# A nanobody against the LexA DNA-binding domain

The surface this binder covers on the LexA repressor DNA-binding domain protein of Enterobacteriaceae spans mainly two helices and the loop leaving the second. It mixes exposed hydrophobic side chains, charged residues and accessible backbone.

Target sequence: MLLQNLTPRQQEVYDLLLFYIRQHGYPPTMKELAGLIGVRSVNAVAEHLKALERKGLINQVRGAARGITIVGNKEPVLAVQLLNALLNHEPGARARAEEFVRLYEGGQ

Starting nanobody: QVQLVQSGGGLVQAGGSLRLSCAASVRNITIILSGWYRQAPGKQRELVADIYRNGMIQYADSGKGRFTISRDNAKNTVYLQMNRLKPEDTAVYYCHAIIKLRYYTEAWGQGTQVTVSS

A model of the two together, with the target as the first chain:
């Protein structure tokens, strides 16, 4: 799926984040993630997370205990909402969907 | 497919002790998280205790100080020692693991009834 040049360890962390969020509905804390990958120090985890963030695969909210987000996960939820609006014949649904597609495709 | 097989439940008087066991059916696996959940009648399943791959342990408040989680990595087995049991501890207890084979996956045990009589 990903065409990014990740180290094996970075790929492991990314895959685990995807799995964990799918199972729980929220990301792990830094301490939990260190525990899951079997390291004692969150500093090692932080280095992997910085690399993933630089490559645009995750975002991190500073100061939040569960601030890791996967880039792109919100787009499928919004797309489903737009599809439901169309299927339910909501007013303005087509215009909202057209705007979403234009923005997604880079319109520029 | 990994199966988690539980043992050790049953009926016990308040103040008594029980030890739950949970063993994985396959030996060549990496367990990255294992632990215990419980579900009392009419309630949602709740965490009791987790042990992480790096050895970090978390306890829920309800059993803290009375319950001890441990593991034997050679046997792929996790244990829950429950002391000073109360009627409020009555529930079905489930072992749980996150396992890395080729992919990350989740496994649950079959559940074991723990009943604490007053």
């Amino acid at each position: 799926m990903l065409l990014q040049n990740l180290t094996p360890r970075q790929q492991e962390v990314y895959d685990l984040l995807l799995f964990y969020i799918r199972q729980h509905g929220y990301p792990p804390t830094m301490k939990e993630l260190a525990g899951l990958i079997g390291v004692r120090s969150v500093n090692a985890v932080a280095e992997h997370l910085k690399a993933l963030e630089r490559k645009g695969l995750i975002n991190q909210v500073r100061g939040a205990a569960r601030g890791i987000t996967i880039v792109g996960n919100k787009e499928p939820v919004l797309a489903v909402q737009l599809l439901n609006a169309l299927l339910n014949h909501e007013p303005g649904a087509r215009a909202r969907a057209e705007e979403f597609v234009r923005l997604y495709e880079g319109g520029q | 497919q990994v199966q988690l097989v539980q043992s050790g439940g049953g009926l016990v008087q308040a103040g008594g002790s029980l030890r739950l066991s949970c063993a994985a059916s396959v030996r060549n696996i990496t367990i990255i998280l294992s632990g215990w959940y419980r579900q009392a009648p009419g309630k949602q399943r709740e965490l009791v205790a987790d042990i992480y791959r790096n050895g970090m342990i978390q306890y829920a408040d309800s059993g803290k100080g009375r319950f001890t989680i441990s593991r034997d990595n050679a046997k792929n087995t996790v244990y829950l020692q429950m002391n000073r049991l109360k009627p409020e501890d009555t529930a079905v207890y489930y072992c749980h693991a996150i396992i890395k084979l080729r992919y990350y996956t989740e496994a649950w045990g079959q559940g074991t009834q723990v009943t604490v009589s007053s």

Numbering runs sequentially along each chain, not by an antibody scheme. The first helix presents target E12, D15, L16 and F19, mostly to CDR3. The second carries target K31, E32, G35 and L36 and runs into the G38–R40 loop, facing CDR2.

All structures and binding changes here are computed, not measured. Each candidate is built from, and compared with, the incumbent, the best design so far.

## CDR3 and CDR2 across the two helices

With Y104G+E106W, the predicted hold of the binder on the target loosens greatly. In CDR3, Y104 lies against target D15, L16 and F19 and hydrogen-bonds to the E12 backbone, whereas glycine only grazes F19. W106 rests against target Q23, and the pose shifts, bringing new contacts with target E12 and E32. These apparently cannot replace the buried ring, though neither edit is isolated.

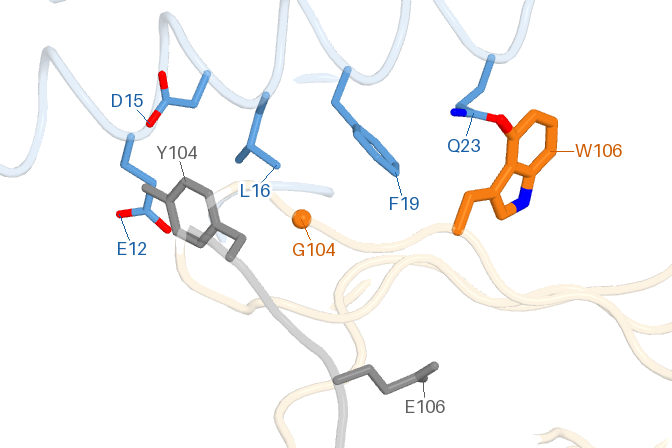
Y104G+E106W beside target E12, D15, L16, F19 and Q23, with old side chains gray, new ones orange and target residues blue. Only one of the repeated predictions is pictured each time, with dashes for its possible hydrogen bonds; the text goes by what most predictions agree on, which may be fewer bonds.

Once N54K+Y104S is applied, the binder is predicted to bind much more loosely. No reliable complex emerges. In CDR2, N54 hydrogen-bonds to the backbone of target G35 and V39. Lysine may fit poorly there, and serine gives up the ring at binder position 104, so either edit could be responsible.

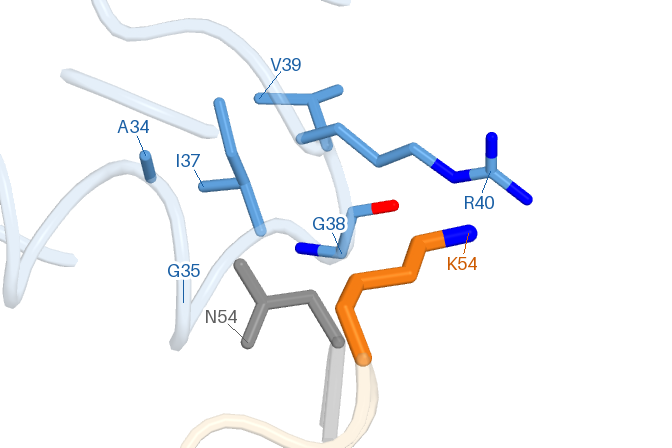
N54K, laid onto the earlier pose, near target G35, G38, V39 and R40.

The predicted binding call for R53L+Y104F is a gain. In CDR2, R53 forms a salt bridge with target E12 but also sits near the like-charged target R9. Leucine drops both interactions while keeping the backbone bond to target G35 and contact with L36 and G38. F104 retains the tyrosine's packing without its hydrogen bond, and binder K100 now touches target E12. Relief of repulsion may contribute, but credit belongs to the pair, which becomes the incumbent.

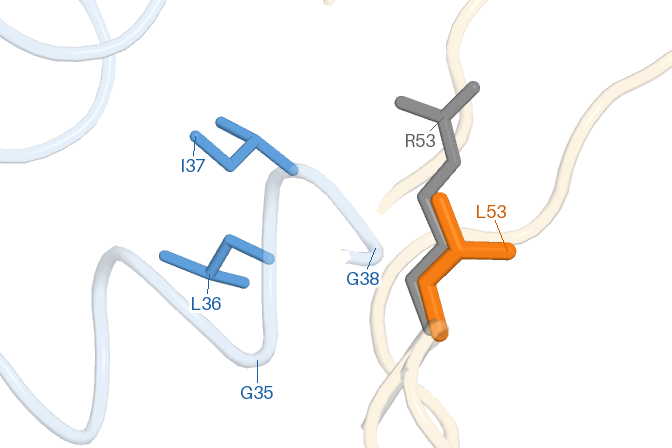
R53L beside target G35, L36, I37 and G38, with the old binder laid onto the new pose.

## CDR1 and its neighbouring loops

In terms of predicted binding, I32N makes the binder superior to the incumbent. This CDR1 isoleucine touches target L16 and L36. Asparagine gives up L16 but stays against L36 and hydrogen-bonds to its backbone, while binder K100 loses some packing against target E12. Backbone carbonyls near a helix end often lack partners, which may explain why an amide suits this spot. I32N is carried forward.

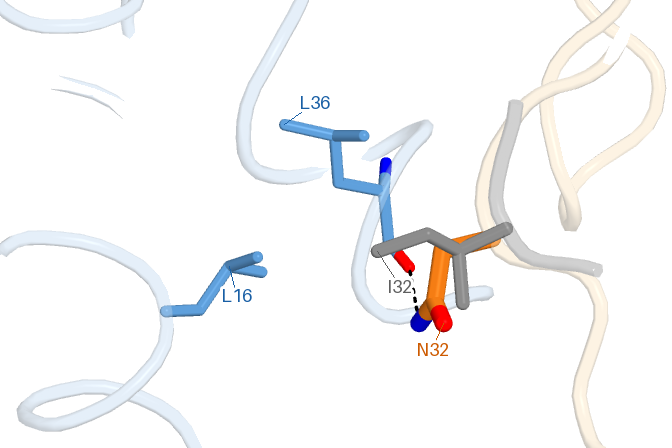
I32N beside target L16 and L36.

Relative to the incumbent, I98Q+K100D is predicted to strongly disfavor complex formation. In the incumbent's CDR3, I98 leans on target F19 and K100 forms a salt bridge with target E12. The candidate has no dependable pose. Making a hydrophobic contact polar and setting an acid opposite an acid are both plausible causes.

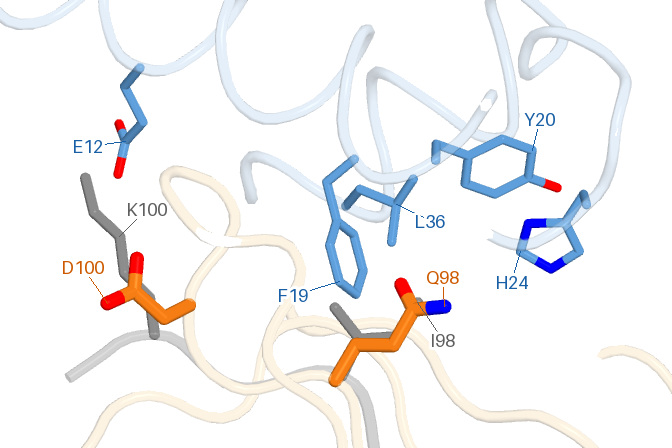
I98Q+K100D, laid onto the earlier pose, near target E12, F19, Y20, H24 and L36.

The N54R+F104M candidate is modelled as a worse binder than the incumbent. R54 keeps the backbone bonds to target G35 and V39 and reaches further along the loop, but brings positive charge close to target R40. M104 touches the same residues as phenylalanine, and the pose shifts, rearranging CDR1 contacts. Repulsion or the more flexible methionine could account for the loss.

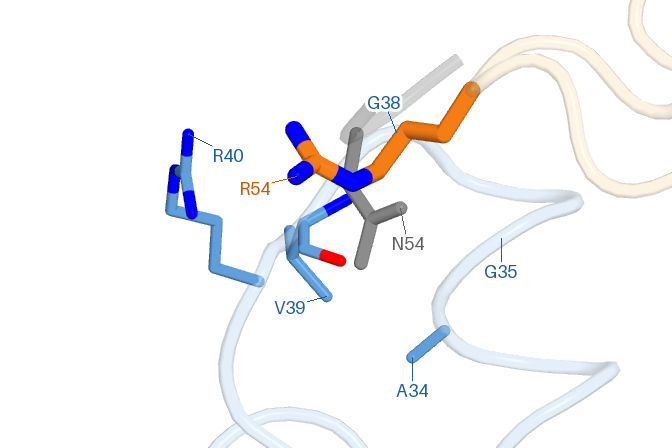
N54R beside target A34, G35, G38, V39 and R40.

## The rim near target F19 and K31

With T105E, the predicted hold on the target is essentially unchanged. Threonine and glutamate alike only brush target F19 from this CDR3 position, so the added charge seems to find no partner. The incumbent stays.

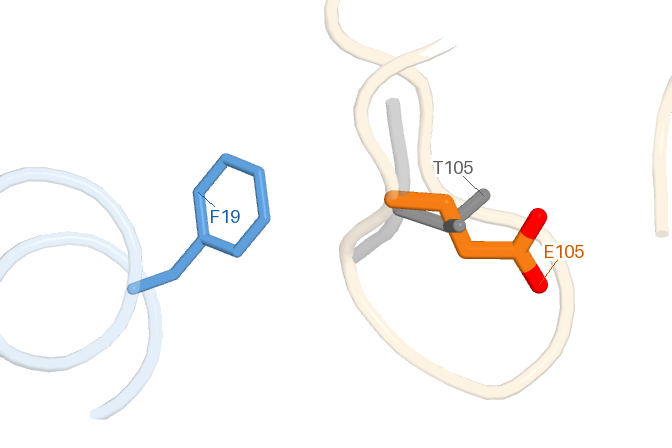
T105E beside target F19.

Once M56E+E106S is introduced, the binder is expected to bind about as before. In CDR2, M56 rests against target K31. Glutamate might be expected to pair with that lysine, yet it hardly reaches it. Binder position 106 stays marginal to target F19 and Q23, and binder L33 picks up target L36. Neither edit is kept.

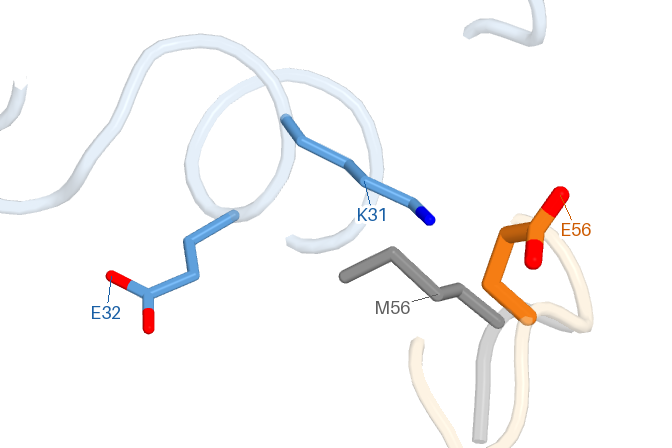
M56E beside target K31 and E32.

## CDR2 around target G35

The computed binding call for L53G+N54K is a large loss. Both original binder residues bond to the backbone of target G35, with L53 also against I37 and G38 and N54 bonded to V39. The candidate yields no trustworthy pose. Glycine may slacken the CDR2 turn, while lysine could bring a like charge toward target R40.

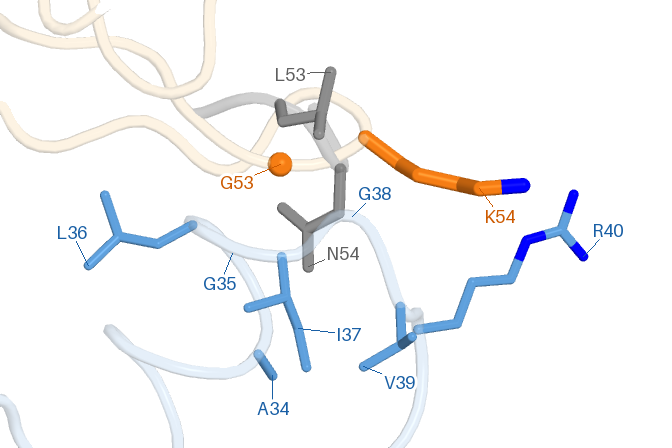
L53G+N54K, laid onto the earlier pose, along target A34 through R40.

For predicted binding, L53F+N54V leaves the binder far inferior to the incumbent. Again the complex cannot be placed with confidence. A bulky ring and a branched valine may disturb the close backbone approach to target G35, though their effects cannot be separated.

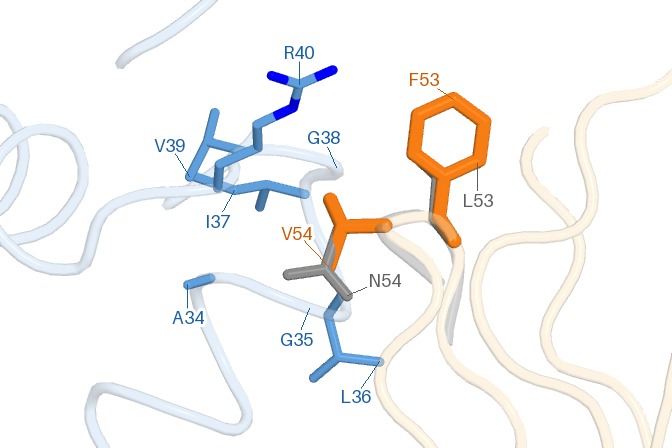
L53F+N54V, laid onto the earlier pose, along target A34 through R40.

Relative to the incumbent, M56W seems to leave predicted complex formation unaffected. Tryptophan keeps the methionine's contact with target K31 and adds A34 and R40, while binder L53 gains target L36. The broader footprint brings no clear benefit, perhaps because this edge remains exposed to solvent. Methionine stays.

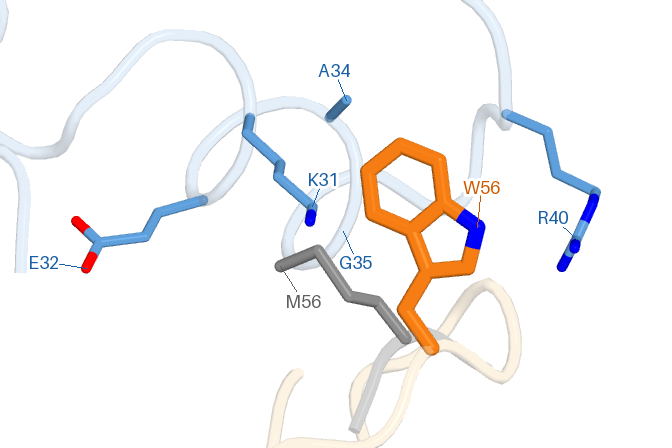
M56W beside target K31, E32, A34, G35 and R40.

The Y52V candidate is predicted to be a far worse binder than the incumbent. In CDR2, the Y52 ring spans target E32, G35 and L36, and with valine no convincing complex forms. Glycine leaves an open patch on a helix that a flat ring can cover, and valine is probably too short to do so.

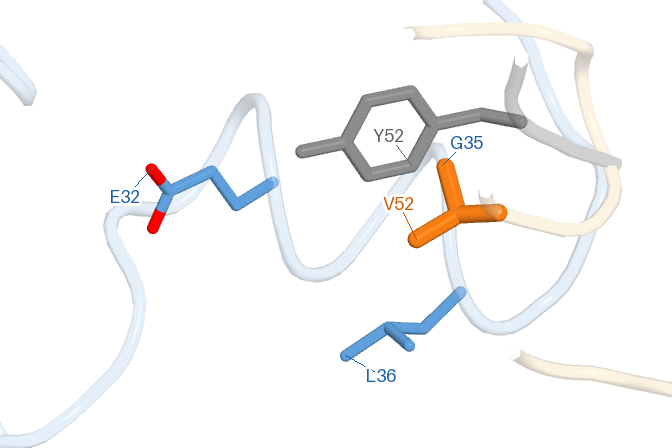
Y52V beside target E32, G35 and L36.

## The hydrophobic contacts on both helices

With F104L, the modelled hold on the target stays about the same. Leucine meets target E12, D15, L16 and F19, as phenylalanine does. Binder N32 trades its packing from target L36 to L16, binder L33 meets L36, and framework Y37 hydrogen-bonds to target Q23. Hydrophobic bulk appears sufficient here without aromaticity, but F104 is retained.

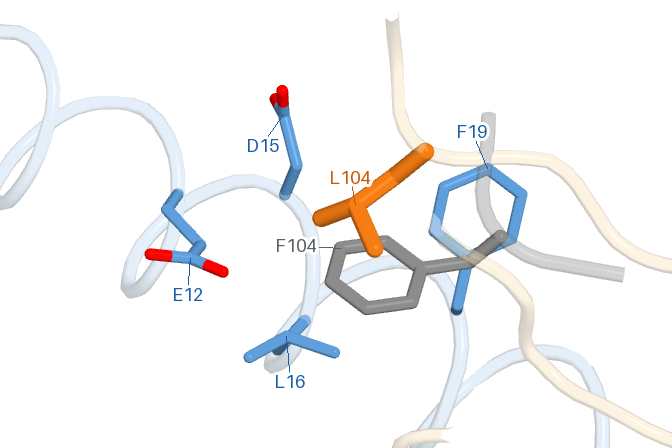
F104L beside target E12, D15, L16 and F19.

Once L53G is made on its own, the binder is predicted to bind more loosely. The backbone bond to target G35 survives, but contact with I37 and G38 disappears, and a new contact between binder L33 and target L36 does not compensate. The leucine side chain therefore seems useful. The loss is milder than with L53G+N54K, suggesting that the lysine adds harm in that pair.

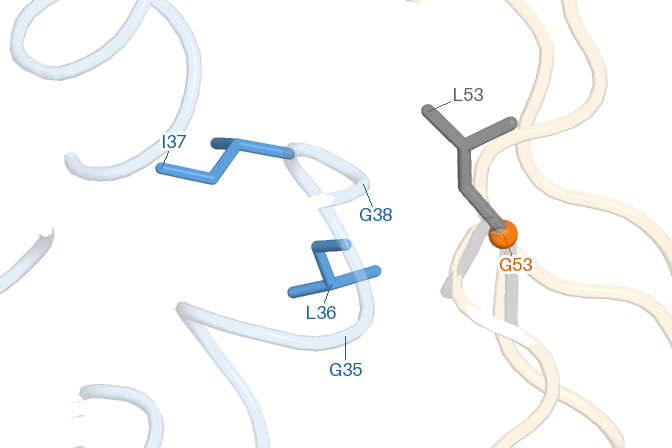
L53G beside target G35, L36, I37 and G38.

The predicted binding call for Y52W is no real change. Tryptophan covers the same target E32, G35 and L36, and binder L53 adds contact with target L36. Taken with the valine result, this suggests that the site needs a broad side chain but gains nothing from a second ring. Tyrosine stays.

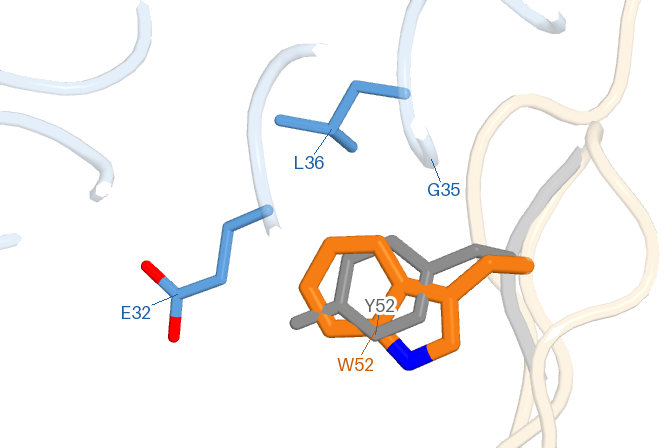
Y52W beside target E32, G35 and L36.

## The outer edge of CDR3

In terms of computed binding, T105I puts the binder on par with the incumbent. Isoleucine skims target F19 just as threonine does. Extra hydrophobicity presumably needs a closer approach to pay off, and the edit is not kept.

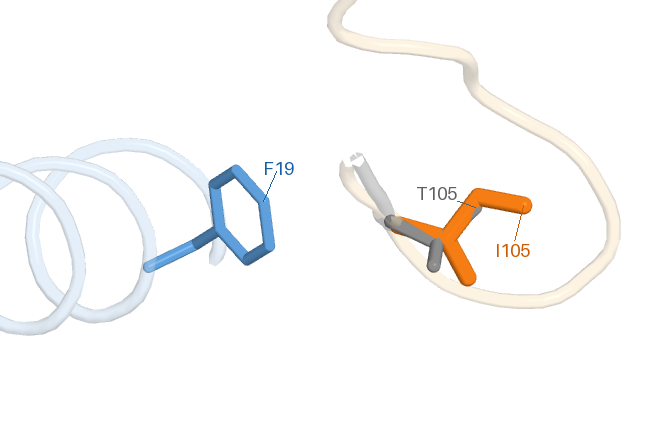
T105I beside target F19.

Relative to the incumbent, R102D+T105E is expected to leave complex formation much as it is. Binder position 102 has no persistent target contact as arginine or aspartate, and E105 again only grazes target F19. Even a charge reversal appears tolerated this far out. The incumbent stands.

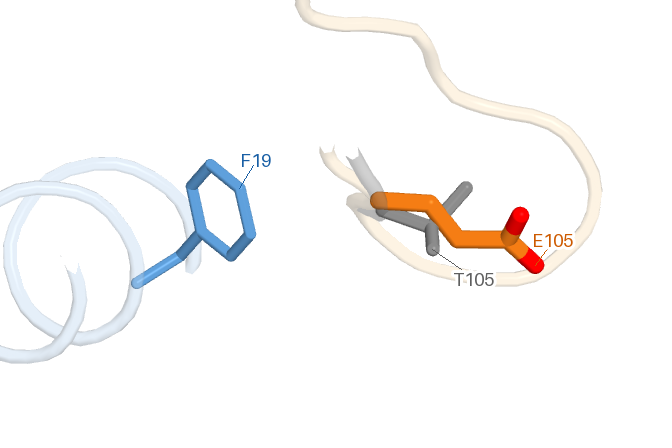
T105E beside target F19.

## What this target wants

The best design overall carries I32N+R53L+Y104F. It is predicted to bind better than the starting nanobody, with moderate confidence in the modelled interface.

Final sequence: QVQLVQSGGGLVQAGGSLRLSCAASVRNITINLSGWYRQAPGKQRELVADIYLNGMIQYADSGKGRFTISRDNAKNTVYLQMNRLKPEDTAVYYCHAIIKLRYFTEAWGQGTQVTVSS

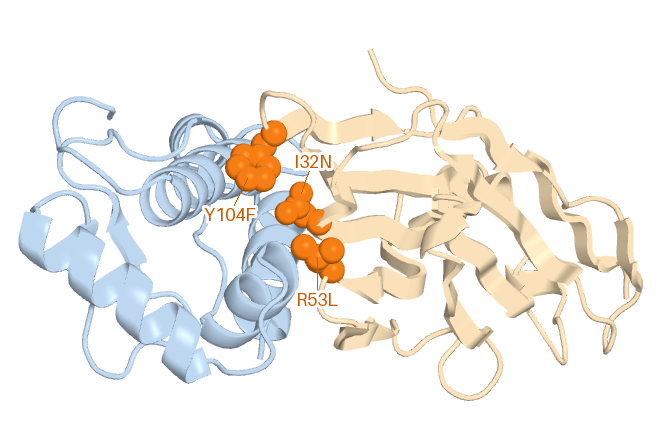
The whole final complex, with the target pale blue, the binder pale orange and side chains that differ from the start as orange spheres.

On the first helix, the predictions favor a substantial hydrophobe at binder position 104, phenylalanine or leucine, against target L16 and F19. They also favor keeping I98 against target F19 and K100 opposite target E12, although those two are changed only together.

On the second helix, they favor an aromatic ring at binder position 52 over target G35, leucine at 53 and asparagine at 54, with the CDR2 backbone bonded to the target's. Asparagine at binder position 32 supplies a further bond to the backbone of target L36.

The predictions argue against valine at binder position 52 and glycine at 53. Very small residues at 104 and replacements of N54, including positive charges near target R40, also fare badly, though always alongside another edit. Binder positions 56, 102, 105 and 106 look permissive, with no predicted gain from the charge or bulk tried there.